The target was an RHS repeat domain-containing protein from Gallibacterium anatis.

Target sequence: MKRTFADGSTVKMERNSLGQLLSQTDSAGRTTAYRYNELGQITQISIGEQKQLFEYNDKGYLITQIDA

Starting nanobody, numbered sequentially along the chain: QVQLVESGGGLVQAGGSLRLSCAASGNIGIVIEMGWYRQTPGSQRELVATIQNILNRFAGNTNYVDSVKGRFTISGDNAKNTVYLQMSSLKPEDTAVYYCNLESAPVGPGGEYNYWGQGTQVTVSS

Computed backbone of the complex, before any changes:
Amino acid sequence: MKRTFADGSTVKMERNSLGQLLSQTDSAGRTTAYRYNELGQITQISIGEQKQLFEYNDKGYLITQIDA
Amino acid sequence: QVQLVESGGGLVQAGGSLRLSCAASGNIGIVIEMGWYRQTPGSQRELVATIQNILNRFAGNTNYVDSVKGRFTISGDNAKNTVYLQMSSLKPEDTAVYYCNLESAPVGPGGEYNYWGQGTQVTVSS
Repeated sequence: MKRTFADGSTVKMERNSLGQLLSQTDSAGRTTAYRYNELGQITQISIGEQKQLFEYNDKGYLITQIDA
Repeated sequence: QVQLVESGGGLVQAGGSLRLSCAASGNIGIVIEMGWYRQTPGSQRELVATIQNILNRFAGNTNYVDSVKGRFTISGDNAKNTVYLQMSSLKPEDTAVYYCNLESAPVGPGGEYNYWGQGTQVTVSS
């Protein structure tokens, strides 16, 4: 889905069938990508070569967050 | 438990200014975007302004509905998980209930993708 703002800039967003945001691209062409586990929790955010990784315990609480 | 606390609404004369704030607290997950929407009775809720949060920085793109461009400014403070709407040159047409929205990528159990505040009334008299 593409949104054009009053100043002419755009944000391009892609979502899966569950409505979860998969990616967004700003007006400078930078794309941020999002990954999720089966419980709908974020597991990865990436932009360019930078990544944040997220791991969870059996109760669904965050136990690890890694900047790579 | 996520909470969005709005403040700054009120009654103001046309041509005046108001500054709205919305502070987010609780297990909000990864904030993707925050923004302001407004609604009058009998109408759909309208986007007013949004600001992207990329890698915990409110330095991403902003977006405004055409009717407020040049008069309203959205900004954010990552340390406080707070966004602001500076409203200037207010017109009677800006009279509405203003709602804060937060779009999230959940990290904890029971997380939501969108959270809404309860709304704050802005009334602009002629």

Every structure and binding effect described here was predicted by computation, and none was measured.

Under Ile32Asn + Pro109Ile, the nanobody's predicted affinity moved downward. This mutant made a hydrophobic CDR1 residue polar and removed a rigid proline from CDR3. Neither it nor the starting sequence could be placed reliably on the target, so no contacts explained the drop.

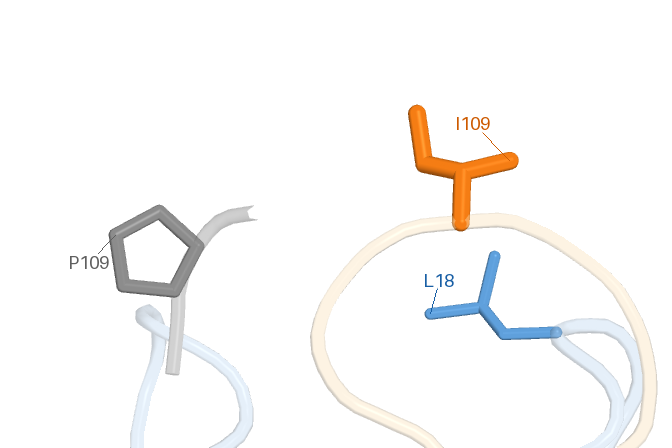
Pro109Ile is shown near target Leu18, with the old binder overlaid on the new pose, the old side chain gray, the new one orange and the target blue. Here and below, any dashes link polar atoms that lie close in one sampled model; the text goes by what most predictions agree on, which may be fewer bonds.

Judged against the parent sequence, still the starting nanobody, the Thr50Asn + Tyr113Asp mutant had a looser modelled hold. It put an amide in CDR2 and traded a CDR3 aromatic ring for a negative charge. Its binding mode was too uncertain to show which mattered.

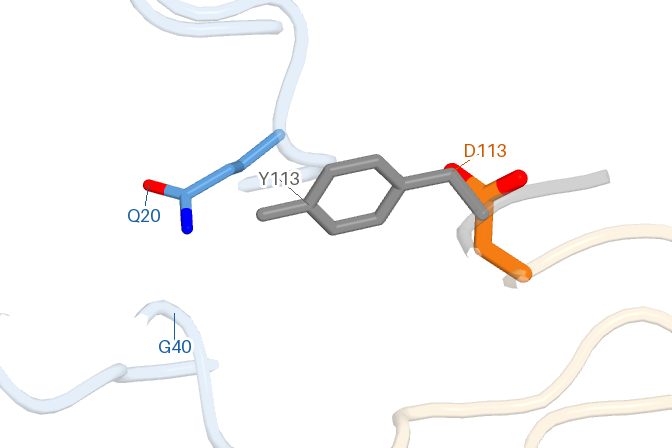
Tyr113Asp is shown with target Gln20 and Gly40.

Ile32Thr + Glu33Asp was predicted to disfavor complex formation. Both CDR1 side chains became shorter, the first more polar and the second still acidic. Lost reach may have hurt, but there was no dependable structure to check.

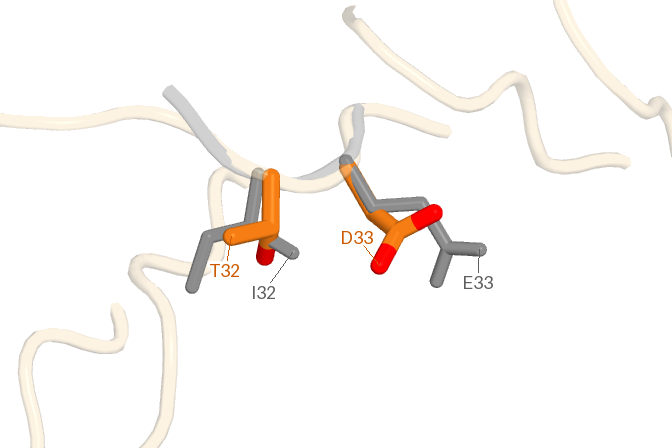
Ile32Thr + Glu33Asp is shown with the old binder overlaid on the new pose and no target residue close enough to draw.

Val107Pro + Pro109Tyr weakened predicted binding. In effect it moved a proline two places earlier in CDR3 and added an aromatic ring, which could have reshaped the loop. The interface remained undefined.

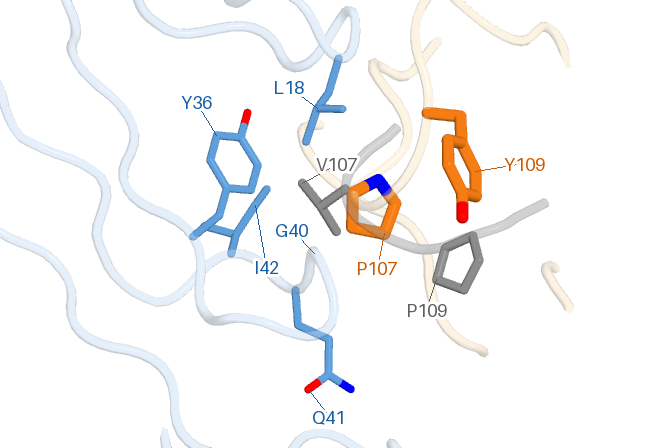
Val107Pro + Pro109Tyr is shown near target Tyr36, Gln41 and Ile42, with the old binder overlaid on the new pose.

With Leu55Ile + Pro106Arg, computed affinity fell. One substitution shifted the branch point of a CDR2 side chain, while the other replaced a CDR3 proline with a long, positively charged residue. No trustworthy contacts were available to explain the result.

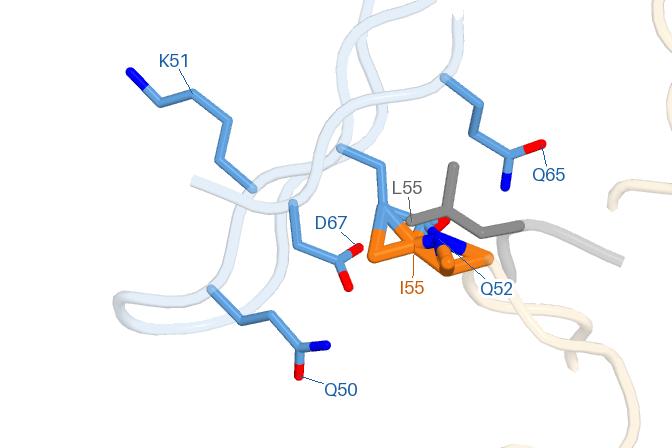
Leu55Ile is shown near target Gln50, Lys51 and Gln52, with the old binder overlaid on the new pose.

Compared with the parent sequence, Pro106Gln + Pro109Leu had a looser predicted grip. Removing both prolines may have made CDR3 more flexible and costlier to order on binding, although no settled complex supported that idea.

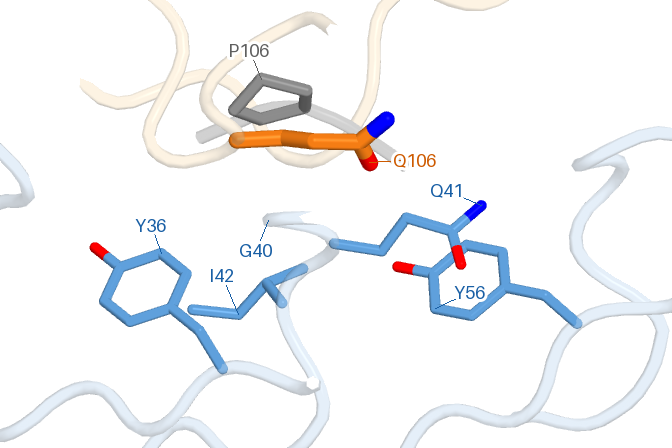
Pro106Gln is shown with target Tyr36, Gln41 and Ile42.

Gln52Trp + Tyr113Asn likely left complex formation about unchanged, according to the model. It did produce a defined pose: binder Trp52 lay against target Val11, Met13 and Gln24, a plausible bed for a large ring, while binder Asn113 grazed target Gln20. These contacts brought no clear advantage, and the starting sequence remained the parent.

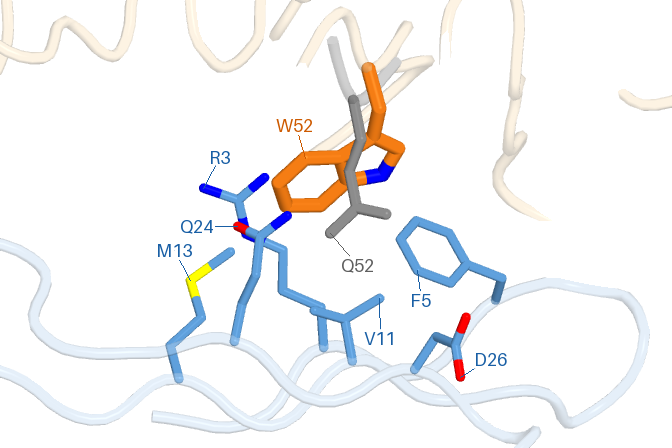
Gln52Trp is shown with target Val11, Met13 and Gln24.

Ile30Lys + Leu55Val weakened modelled binding. It introduced a charge into CDR1 and trimmed a hydrophobic side chain in CDR2. Less nonpolar surface was a possible cause, but neither mutant nor parent had a reliable placement.

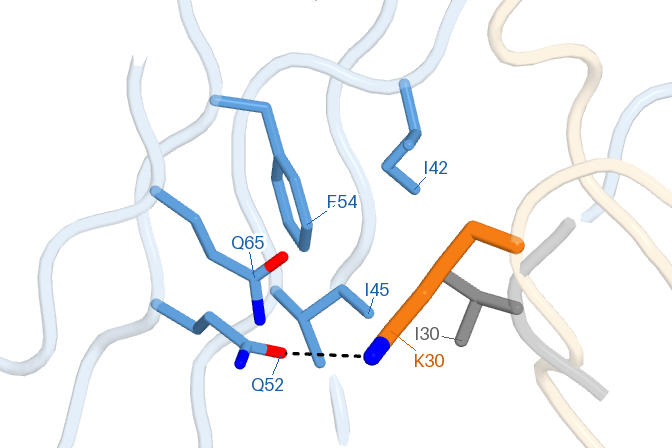
Ile30Lys is shown with target Ile42, Ile45 and Phe54.

Under Asn53Gly + Val107Thr, predicted affinity rose sharply, and this mutant became the parent sequence. Unlike its predecessor, it settled into a defined position on the target. Yet binder Gly53 in CDR2 made no consistent contact, and binder Thr107 in CDR3 only brushed target Ile42, Tyr56, Gly60 and Leu62.

Such light contact did not explain so large a gain. Glycine may have allowed CDR2 a more suitable turn, or threonine, similar to valine in shape but more polar, may have suited a partly exposed site. Neither substitution was tested alone.

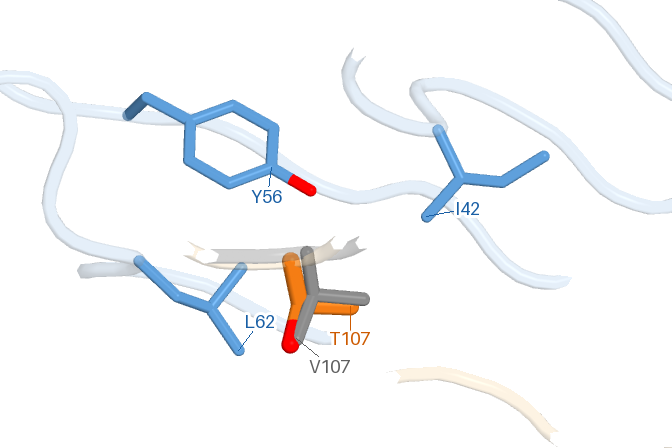
Val107Thr is shown with target Ile42, Tyr56 and Leu62.

Against this new parent, the computed hold of Ile30Phe + Gly108Pro was far looser. Binder Ile30 had nestled against Ile45 and Phe54 on the target's strands, and the backbone of binder Gly108 had hydrogen-bonded to target Gln41. The mutant lost its defined pose altogether. Phenylalanine may have crowded the hydrophobic patch, or proline, with its restricted backbone and no amide hydrogen, may have disrupted the CDR3 bond.

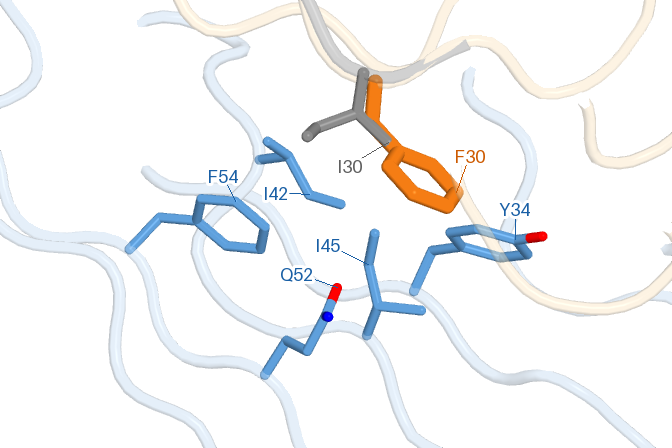
Ile30Phe is shown with target Ile42, Ile45 and Phe54.

Leu55Val + Tyr113Phe was expected to leave complex formation essentially unaffected, and it was not kept. Binder Leu55 had reached target Ile45, Ile47 and Gln52, whereas the shorter valine reached only Ile45. Binder Phe113 kept the tyrosine's contact with target Gln20 and added Gly19, suggesting that the hydroxyl was dispensable.

Elsewhere, binder Tyr37 gained a hydrogen bond to target Arg3, and the backbone bond to target Gln41 passed from binder Gly108 to Thr107. Binder Lys69 lost its salt bridge to target Asp7, and binder Pro109 left target Gly60. These gains and losses may have cancelled.

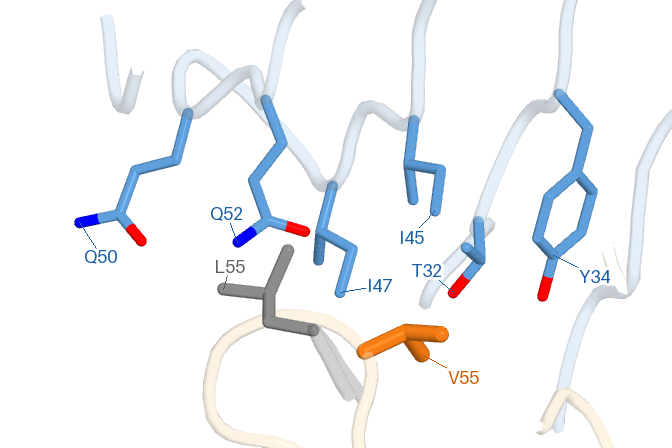
Leu55Val is shown with target Ile45, Ile47 and Gln52.

Ile32Val + Pro109Thr greatly weakened predicted binding. In the parent, binder Ile32 rested on target Tyr34, and binder Pro109 lay against Gly60 and Tyr61 in a target loop. The mutant could no longer be placed with confidence. Aliphatic side chains and proline rings both sit well against aromatic residues, so shortening one or replacing the other could have removed important support.

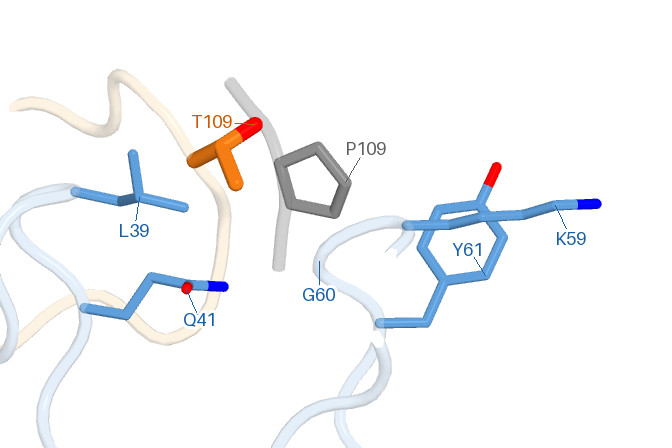
Pro109Thr is shown with target Gln41, Gly60 and Tyr61.

With Ala105Leu + Thr107Phe, modelled affinity moved downward. Binder Ala105 had sat against target Ile42, but leucine met target Tyr34 instead. Binder Phe107 replaced threonine's glancing contacts with packing against target Phe54 and Leu62.

The nanobody also shifted. Its Ile30 gained target Ile42, and its Leu55 gained target Ser46 and Gln50. Meanwhile its Ile32 left target Tyr34, its Asp66 left target Ala6, and its Gln52 lost a hydrogen bond to target Gln24. The added CDR3 bulk seemed to buy local packing at the expense of the wider fit.

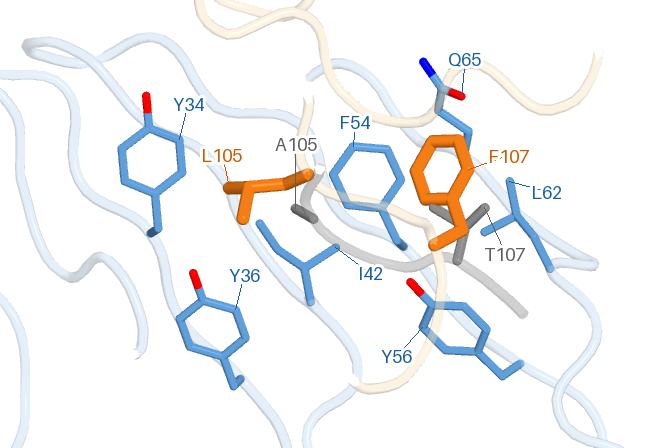
Ala105Leu + Thr107Phe is shown with target Tyr34, Ile42, Phe54 and Leu62.

Relative to the parent sequence, Ile32Trp + Thr107Arg had a much looser predicted hold. Binder Ile32 had leaned on target Tyr34, and binder Thr107 had skimmed a largely hydrophobic surface around target Ile42 and Leu62. No reliable pose survived. Tryptophan may have been too large, and arginine's charge may have been poorly accommodated.

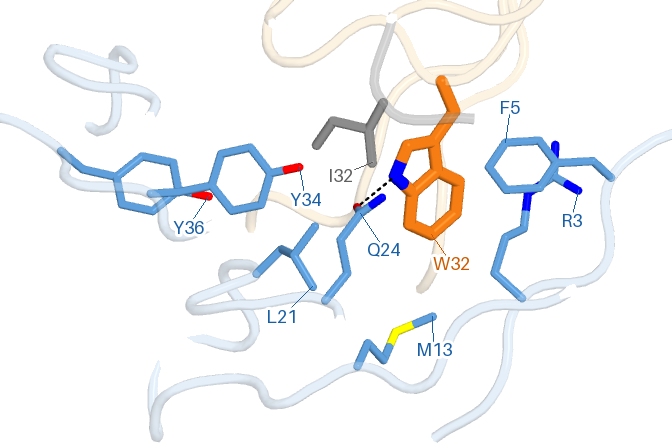
Ile32Trp is shown with target Leu21, Tyr34 and Tyr36.

Leu55Phe + Asn56Gly was predicted to strongly favor complex formation, and it became the parent sequence. Binder Phe55 retained leucine's contacts with target Ile45, Ile47 and Gln52 and extended to target Gln50 and Ala68. Binder position 56 made no lasting contact as either asparagine or glycine.

The broad ring plausibly covered these strands more fully, while glycine may have helped CDR2 present it, though their contributions could not be separated. The gain came despite the loss of the salt bridge between binder Lys69 and target Asp7.

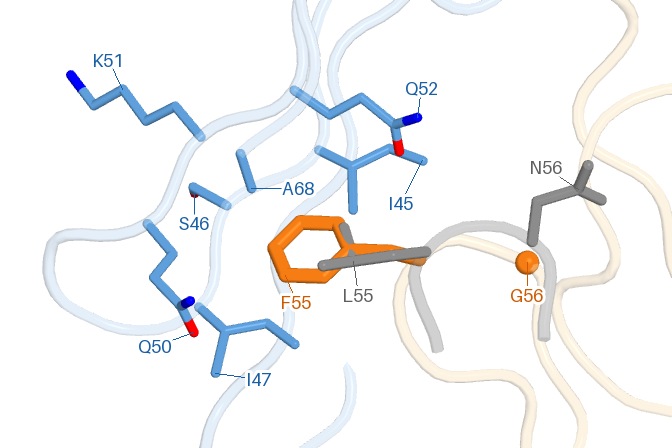
Leu55Phe + Asn56Gly is shown with target Ile45, Ile47, Gln50, Gln52 and Ala68.

Thr107Ala + Tyr113Gly severely weakened computed binding. Binder Tyr113 had lain across target Leu18 and Gln20, while binder Thr107 still only grazed the surface around target Ile42 and Tyr56. The mutant had no well-defined placement. Losing the ring and loosening CDR3 was a reasonable explanation, but the missing threonine could also have mattered.

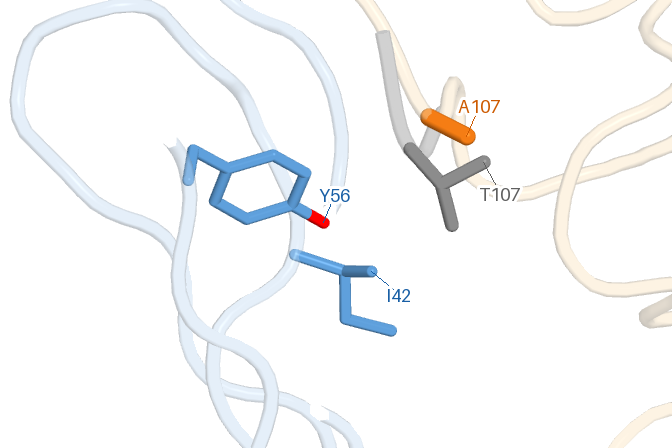
Thr107Ala is shown with target Ile42 and Tyr56.

The best design overall carried Asn53Gly + Leu55Phe + Asn56Gly + Val107Thr. It had a confidently modelled interface and was predicted to bind far better than the starting nanobody.

Final sequence: QVQLVESGGGLVQAGGSLRLSCAASGNIGIVIEMGWYRQTPGSQRELVATIQGIFGRFAGNTNYVDSVKGRFTISGDNAKNTVYLQMSSLKPEDTAVYYCNLESAPTGPGGEYNYWGQGTQVTVSS

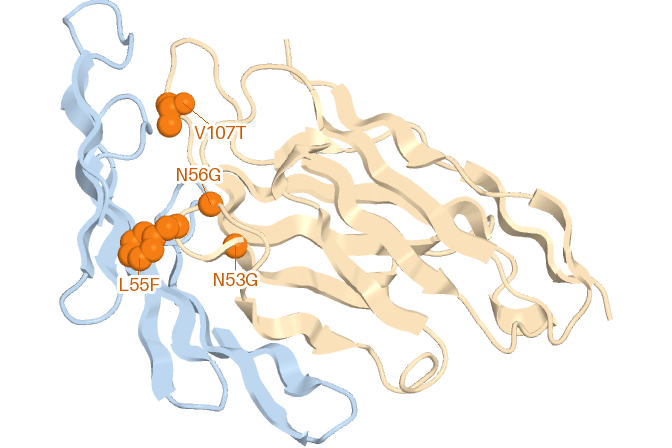
The whole final complex is shown with the target pale blue, the binder pale orange and the side chains that differ from the start as orange spheres.

Taken together, the predictions favored hydrophobic coverage of the target's strands. Binder Phe55 and Ile54 covered the patch around target Ile45 and Ile47, binder Ile30 met target Ile45 and Phe54, and binder Ile32 met target Tyr34 and the loop residue Leu21. Along the target's loops, the favored CDR3 placed a small Ala105 on target Ile42, Pro109 on target Gly60 and Tyr61, and an aromatic ring at 113 on target Leu18 and Gln20. The backbones of binder Pro106 and Gly108 hydrogen-bonded to target Ile42 and Gln41, respectively.

Acidic binder residues matched the target's arginines, Glu33 with Arg3 and Glu103 with Arg15. The framework contributed too, although it was never varied. Its Leu47, Asn63, Asp66 and Lys69 lined the stretch containing target Arg3, Phe5 and Ala6, its Asn61 hydrogen-bonded to target Asp26, and its Tyr64 paired backbone to backbone with target Ala6.

Because substitutions came in pairs, preferences at single positions remained inferences. The predictions argued against added bulk at binder positions 30, 32, 105 and 107, shortening Ile32, placing proline at 108, removing the prolines at 106 and 109, or stripping the ring from 113. They favored keeping those close-fitting contacts, with threonine at 107 and an aromatic residue at 55 in a loop carrying glycines at 53 and 56.